Target, the FAD assembly factor SdhE from Alphaproteobacteria: MSSLKETPEARRKRLLWRASHRGMREMDLLLGGFARTHLDRLTGSELDELEAIIGLPDRELMGWILGDHPVPQLQATATLKALLSFRP

Starting binder, a nanobody (VHH): QVQLVESGGGLVQAGGSLRLSCGASGTDLKIDPAGWYRQASGKQRELVASIFSEGSTSYADSVKGRFTISRDNAKNTVYLQMNSLKPEDTAVYYCKARVYISGGYEHYWGQGTQVTVSS

This is the structural model for those sequences.
């Protein structure tokens, strides 16, 4: 049991579920929609970036969407830029 | 170039109502989301209300139940209905919109409209 690892398919399902069930309709549509559209073609490093984004509080993501504060350089990954350009 | 123009501000007695409008000019633009912000003298600008194109809304606690944000996508216009106004609502009100244009998103501010609530 302890030696079992999450398969790539299980990881993608988990990330899709988390992206789509944030409890905030706007975020479910934006982040869930992005995940549904892109997950199958993301590489391991891009999946790591997406997982980090999914782990952020909705307040922070909304601040970037509204343009209330800039994205810090360390968080300005290609995956985050793609999310912020995504049209659900 | 996109321009946002606020209107509907003015002087009103406490308990009164005002309706603010924010019109966006430009061609082939889509606004999503838009928001109303306010800045009282000597204070930082604060988010009052926001609306997405699919209709979901969010409000600051200080205005819930009194203010209603709405939009008319055909006119590229966003509204803020302000009821039961209090002197504490006195501020310059700004609209801000994220606009999809030329394959990307940009943010635009209006110039602001003064709302003054007297007792």
């Amino acid at each position: 049991m302890s030696s079992l690892k999450e398969t790539p398919e299980a990881r993608r399902k988990r990330l899709l579920w988390r992206a789509s069930h944030r409890g905030m309709r706007e975020m479910d549509l934006l982040l869930g929609g992005f995940a549904r559209t892109h997950l199958d073609r993301l590489t391991g490093s891009e999946l790591d970036e997406l997982e980090a984004i999914i782990g952020l509080p909705d307040r922070e993501l909304m601040g970037w969407i509204l343009g209330d504060h800039p994205v810090p350089q360390l968080q300005a990954t290609a995956t985050l830029k793609a999310l912020l350009s995504f049209r659900p | 170039q996109v321009q946002l123009v606020e209107s509907g501000g003015g002087l009103v007695q406490a308990g009164g109502s005002l309706r603010l409008s924010c019109g966006a000019s430009g061609t082939d633009l889509k606004i999503d989301p838009a928001g109303w912000y306010r800045q009282a003298s000597g204070k930082q600008r604060e988010l009052v209300a926001s609306i997405f194109s699919e209709g979901s809304t969010s409000y600051a606690d200080s205005v819930k139940g009194r203010f209603t944000i709405s939009r008319d996508n055909a006119k590229n216009t966003v509204y803020l209905q302000m009821n039961s106004l209090k002197p504490e609502d006195t501020a310059v009100y700004y609209c801000k919109a994220r606009v999809y244009i030329s394959g990307g998103y940009e943010h635009y501010w209006g110039q602001g409209t003064q709302v003054t609530v007297s007792s």

The site spans three stretches of the target, each part helix and part loop: Met24 to Leu29, Met62 to Asp68, and Leu84 to Pro88. All structures and binding effects described here are computed, not measured. Numbering is sequential along each chain, and every mutation is in the binder. The starting design is the first lead, and each mutant is built from and compared with the current lead.

The first mutant combines Pro33Thr in CDR1 with Ser56Arg in CDR2. Pro33 rests on target Ile65 and Leu66, and Ser56 on target Glu26. The predicted verdict is a large loss. No reliable pose emerges, so although arginine could in principle pair with Glu26, nothing shows that it does.

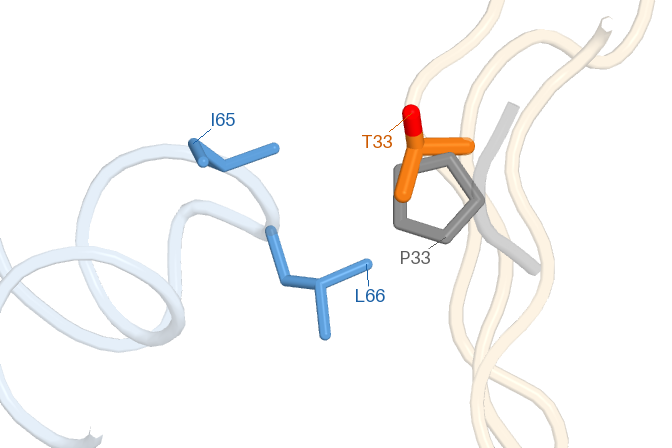
Pro33Thr beside target Ile65 and Leu66, with the old side chain gray, the new one orange and target residues blue. The close-ups each come from a single predicted structure, whose polar contacts are dashed; the text counts only contacts that most of the models share.

Tyr100Trp and Tyr105Glu alter two CDR3 rings that lie against target Arg87, with Tyr105 also touching target Ser85. This mutant will presumably bind far more weakly than the current lead. Its placement is uncertain; a complementary charge near Arg87 may not make up for a lost ring.

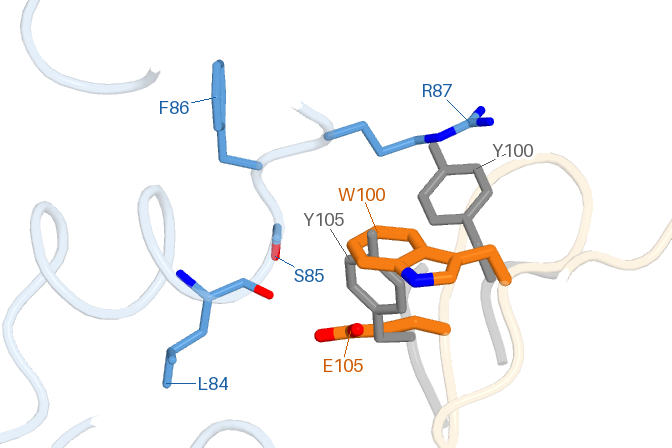
Tyr100Trp and Tyr105Glu overlaid on the earlier pose, near target Ser85 and Arg87.

Phe52Leu and Thr57Trp fall in CDR2, where Phe52 packs against target Glu26, Met62 and Ile65, and Thr57 has no consistent partner. The pair is predicted to weaken binding. No pose is well defined, but leucine may cover this patch less fully than a flat ring.

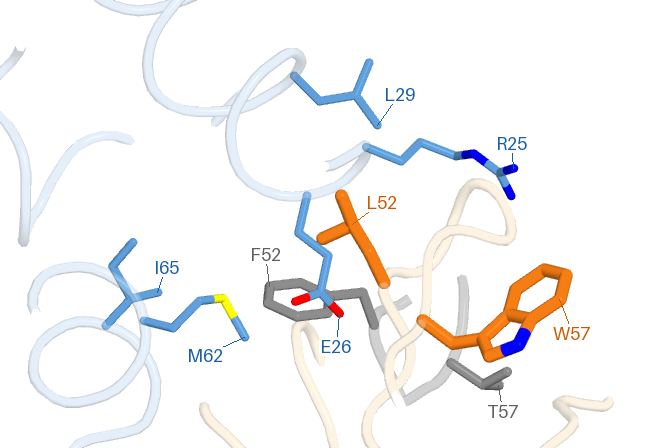
Phe52Leu and Thr57Trp with target Glu26, Met62 and Ile65.

The next mutant carries Ser50Gly, Lys96Arg and Tyr105Asp. Ser50 grazes target Leu66, and Tyr105 contacts target Ser85 and Arg87. CDR3 Lys96 hydrogen-bonds to the target backbone at Leu66 and Gly67 and forms a salt bridge with Asp68. The computed verdict is a loss, with no dependable pose. Arginine keeps the charge, but its broader tip may fit those backbone groups poorly.

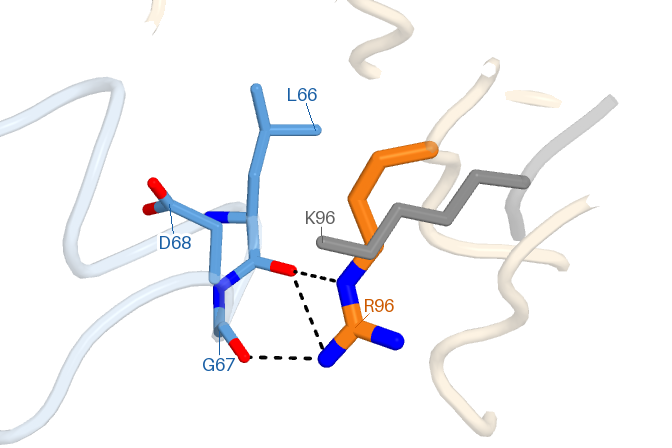
Lys96Arg beside target Leu66, Gly67 and Asp68.

Glu54His, Tyr100Asp and Tyr105Lys replace a CDR2 contact with target Leu29 and both rings on target Arg87. Weaker binding than the current lead is expected. The complex is unresolved; lost aromatic packing and a lysine near Arg87 are both plausible costs.

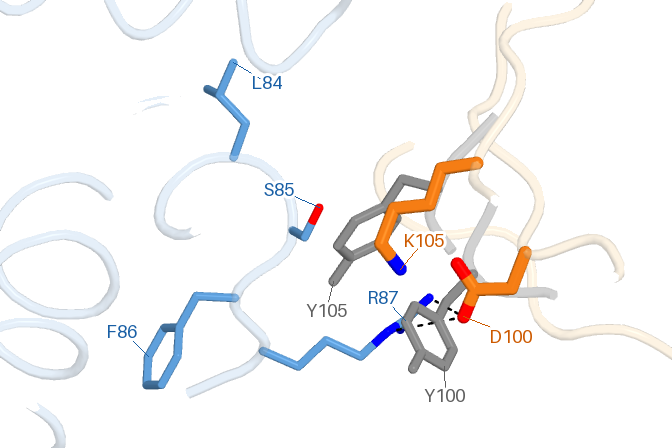
Tyr100Asp and Tyr105Lys along target Leu84 to Arg87.

Ser56Gln and Tyr100Ser change residues touching target Glu26 and Arg87, respectively. Together they greatly weaken predicted binding and leave no trustworthy pose. Serine is probably too small to replace a ring lying along arginine.

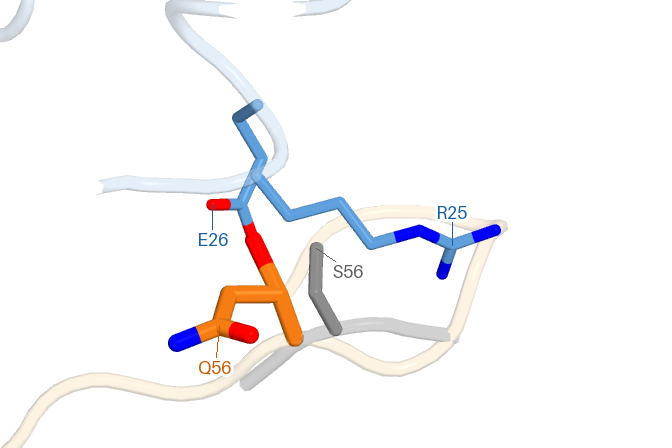
Ser56Gln beside target Arg25 and Glu26.

Glu54Ala, Tyr100Trp and His107Phe come next. Glu54 touches target Leu29 and Tyr100 target Arg87, while CDR3 His107 hydrogen-bonds to the target backbone from Ile65 to Gly67. The predicted verdict is a gain, and this mutant becomes the current lead. Ala54 makes a backbone hydrogen bond with target Arg25, Trp100 covers target Ser85 and Arg87, and Phe107 packs along target Ile65 to Gly67. Binder Arg98 and Tyr105 lose their packing on target Ile65 and Arg87, respectively. Broader nonpolar contact may outweigh the lost histidine bonds, although no mutation is isolated. Tyr100Trp's earlier setback may therefore reflect its partner, Tyr105Glu.

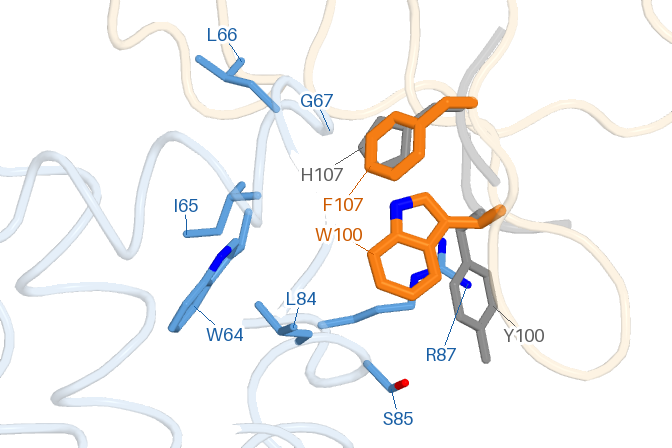
His107Phe and Tyr100Trp with target Ile65 to Gly67, Ser85 and Arg87.

Phe52Met, Arg98His and Phe107Tyr alter the two rings on target Ile65 and a CDR3 hydrogen bond to the backbone of target Leu84. This mutant will presumably bind much more weakly. It cannot be placed with confidence; histidine may be too short to reach Leu84, and methionine lacks a flat packing face.

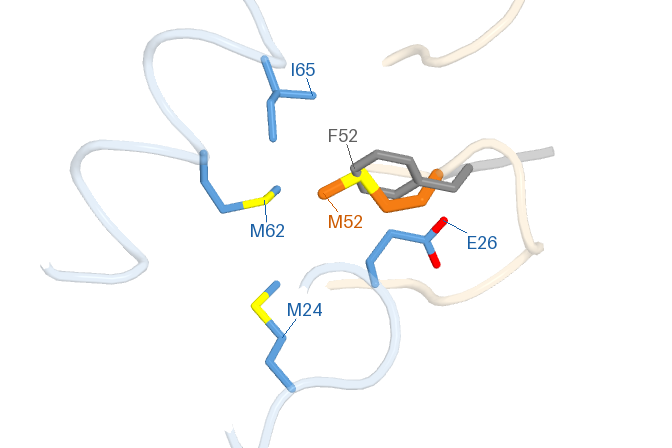
Phe52Met overlaid on the earlier pose, near target Glu26, Met62 and Ile65.

Phe52Ala and Ser56Thr change the ring on target Glu26, Met62 and Ile65 and a serine now hydrogen-bonded to Glu26. They are predicted to weaken binding sharply. No reliable pose results, and alanine would probably leave a cavity where the ring sat.

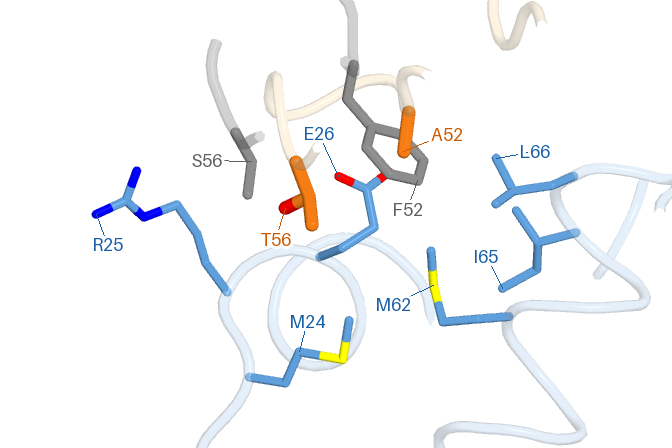
Phe52Ala and Ser56Thr with target Glu26, Met62 and Ile65.

Lys96Ser and Tyr105Arg replace the lysine bonded to target Leu66, Gly67 and Asp68 and a tyrosine now resting on target Leu84. The computed verdict is a large loss, with the pose undetermined. Serine has neither lysine's reach nor its charge, and the new arginine could be repelled by target Arg87.

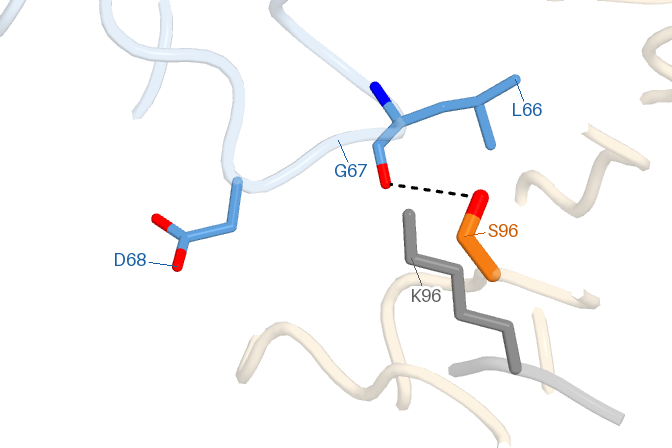
Lys96Ser beside target Leu66, Gly67 and Asp68.

Phe52Tyr and Phe107Leu modify the rings on target Glu26, Met62 and Ile65 and on target Ile65 to Gly67, respectively. Binding is expected to fall far below that of the current lead. Without a credible pose, the added hydroxyl cannot be judged apart from the removed ring.

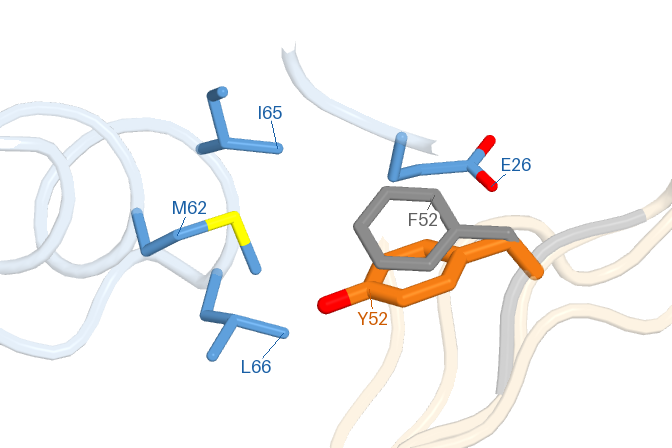
Phe52Tyr overlaid on the earlier pose, near target Met62, Ile65 and Leu66.

Phe52Ile, Ser56Glu and Tyr105Arg affect the ring over target Met62 and Ile65, the hydrogen bond to target Glu26 and the contact with target Leu84. They strongly weaken predicted binding. The placement is again unclear, and losing two aromatic side chains may contribute.

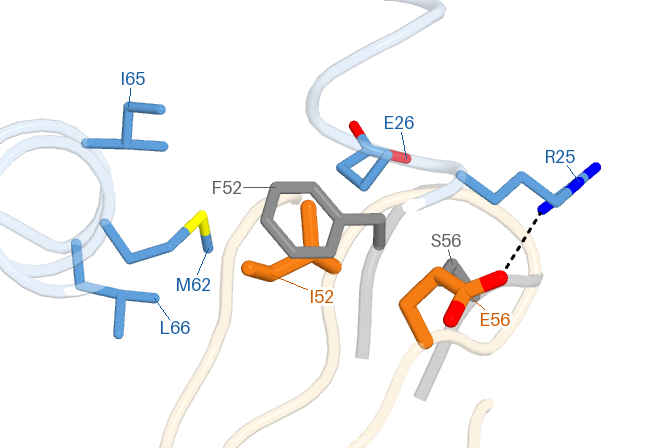
Phe52Ile and Ser56Glu with target Glu26, Met62 and Ile65.

Lys96Gln, Arg98Phe and Phe107Leu replace CDR3 residues that engage target Leu66 to Asp68, Leu84, and Ile65 to Gly67, respectively. The predicted verdict is a large loss, and no pose is convincing. Two charged donors to the target backbone disappear, and phenylalanine offers no substitute hydrogen bond.

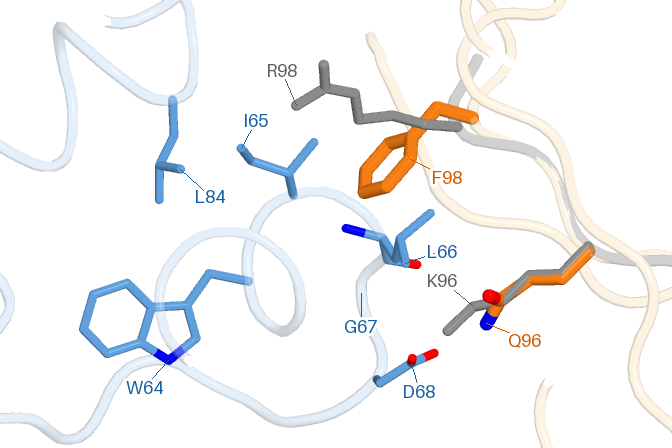
Lys96Gln and Arg98Phe overlaid on the earlier pose, near target Leu66, Asp68 and Leu84.

Another mutant combines Pro33Ala, Ser53Arg and Ser56Asp. Pro33 lies on target Ile65 and Leu66, CDR2 Ser53 has no regular contact, and Ser56 bonds to target Glu26. It will presumably bind far more strongly and becomes the current lead. Arg53 gains a salt bridge and a backbone hydrogen bond with target Glu26 and touches target Pro88. Asp56 packs on target Met24 to Glu26 and hydrogen-bonds to the backbone of Arg25 and Glu26. Ala33 makes only glancing contact, while binder Leu47 and Phe52 now reach target Leu66.

The new CDR2 network plausibly outweighs the costs, though credit cannot be divided among the mutations. Binder Asp32 and Asp56 sit near the like charge of target Glu26, Lys96 loses its salt bridge, and Trp100 and Tyr105 lose packing on target Ser85 and Leu84, respectively.

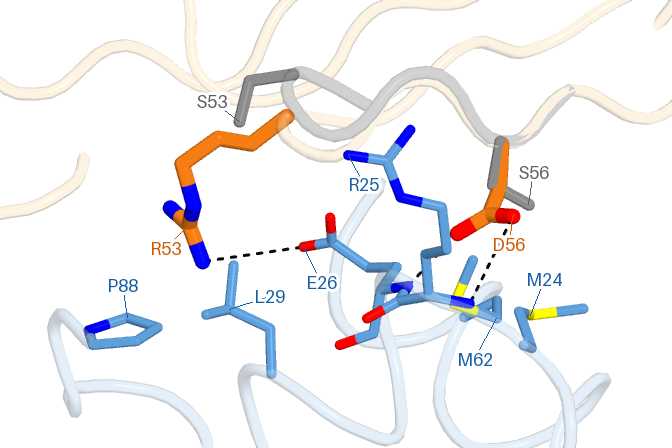
Ser53Arg and Ser56Asp near target Met24 to Glu26 and Pro88, with the old binder overlaid on the new pose.

Lys30Asp and Phe52Tyr alter a CDR1 lysine that brushes target Arg87 and the ring on target Glu26, Met62, Ile65 and Leu66. The pair strengthens predicted binding and is carried forward. Asp30 forms a salt bridge with target Arg87, Tyr52 keeps the packing and adds a hydrogen bond to the target Met62 backbone, and Arg53 picks up target Leu29. Either new bond could help. The earlier loss with Tyr52 may stem from Phe107Leu or from the different background.

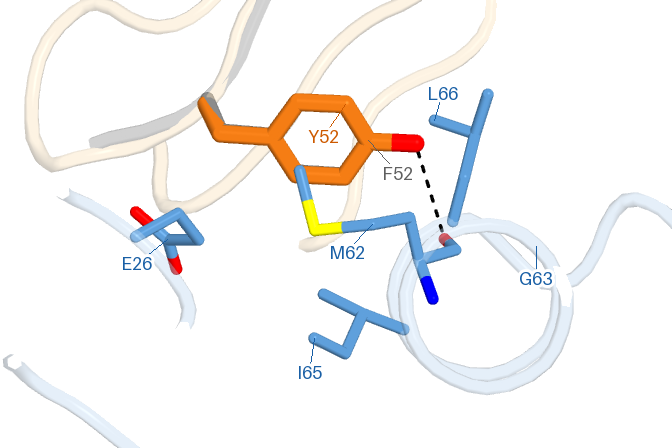
Phe52Tyr with target Glu26, Met62, Ile65 and Leu66.

Tyr52Glu, Gly55Ala and Asp56Val change the ring bonded to target Met62, a glycine grazing target Arg25, and the aspartate bonded to the target backbone at Arg25 and Glu26. The computed verdict is a large loss, without a dependable pose. Glutamate would put charge on a largely nonpolar patch, and valine's side chain cannot hydrogen-bond.

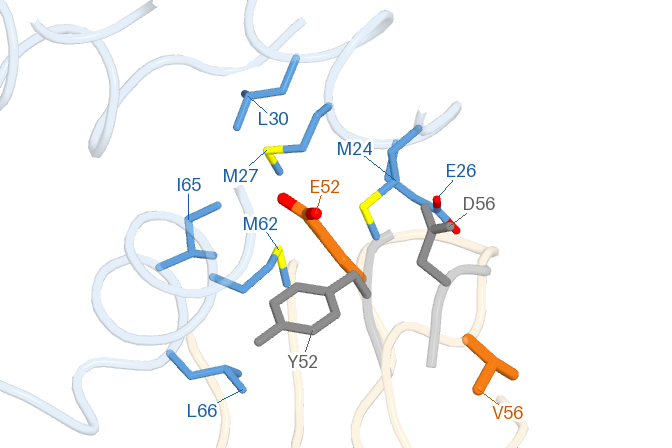
Tyr52Glu and Asp56Val with target Met24, Glu26, Met62 and Ile65.

Gly35Pro, Asp56Leu and Phe107Val affect a faint CDR1 contact with target Leu66, the bonds to target Arg25 and Glu26, and the packing on target Ile65 to Gly67. Much weaker binding is expected. The pose is unresolved; leucine resembles aspartate in shape but lacks its acceptors, and proline may distort the binder backbone.

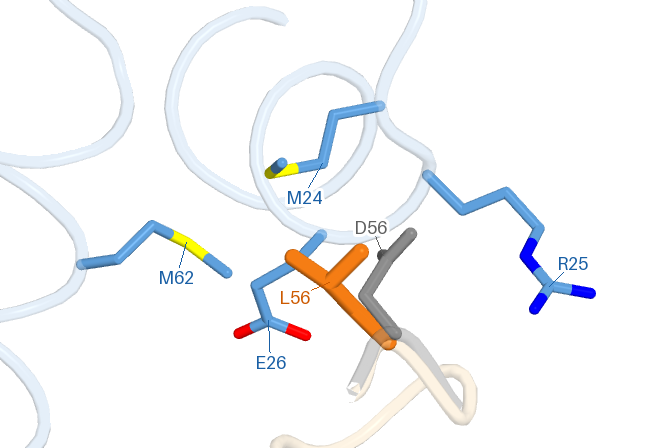
Asp56Leu overlaid on the earlier pose, near target Met24, Arg25 and Glu26.

Tyr52Phe, Ser58Glu and Tyr105Phe are tested together. Tyr52 and Tyr105 hydrogen-bond to the target backbone at Met62 and Phe86, respectively, while CDR2 Ser58 has no steady contact. The mutations are predicted to weaken binding greatly. Both rings keep their packing but lose those bonds, Glu58 only skims target Met24 and Met62, and Lys96 regains its salt bridge with target Asp68. The hydroxyls probably matter, although Glu58 may share responsibility.

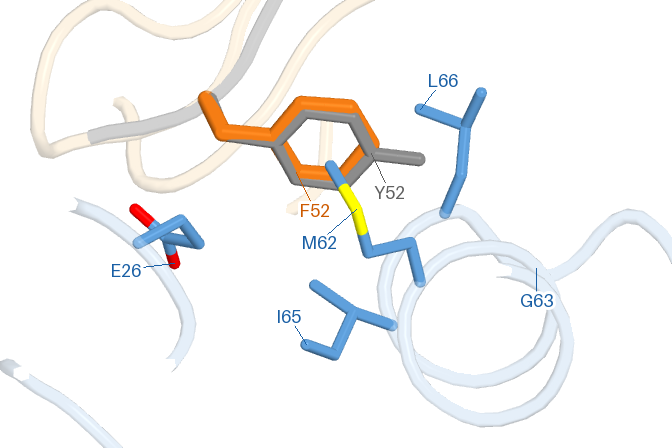
Tyr52Phe with target Glu26, Met62, Ile65 and Leu66.

The best design overall carries Lys30Asp, Pro33Ala, Phe52Tyr, Ser53Arg, Glu54Ala, Ser56Asp, Tyr100Trp and His107Phe. Its interface is modelled with confidence, and its predicted binding is far stronger than that of the starting design.

Final sequence: QVQLVESGGGLVQAGGSLRLSCGASGTDLDIDAAGWYRQASGKQRELVASIYRAGDTSYADSVKGRFTISRDNAKNTVYLQMNSLKPEDTAVYYCKARVWISGGYEFYWGQGTQVTVSS

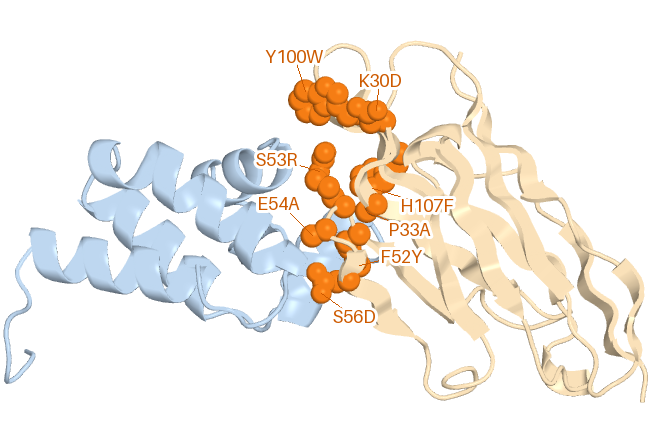
The final complex, with the target pale blue, the binder pale orange and side chains that differ from the start as orange spheres.

The predictions favor aromatic rings over target Met62, Ile65 and Leu66, supplied by binder Tyr52 and Phe107, with hydrogen bonds to the surrounding backbone. Binder Tyr52 bonds to target Met62, Lys96 to Leu66 and Gly67, and Arg98 to Ile65 and Leu84, while framework Tyr37 bonds to target Asp68. At target Met24 to Leu29, they favor binder Arg53, a small Ala54 and a short acceptor, Asp56. Backbone bonding seems to matter more than charge here, since Asp56 tolerates nearby Glu26 and the Arg53 salt bridge is absent from the final model. Around target Arg87, they favor an acid at binder position 30, tryptophan at 100 and tyrosine at 105.

The predictions disfavor nonaromatic residues at binder positions 52, 100, 105 and 107, replacement of Lys96 or Arg98, longer or nonpolar substitutes for Asp56, and joint removal of the Tyr52 and Tyr105 hydroxyls. Because every mutant carries several mutations, each preference remains an inference from combinations.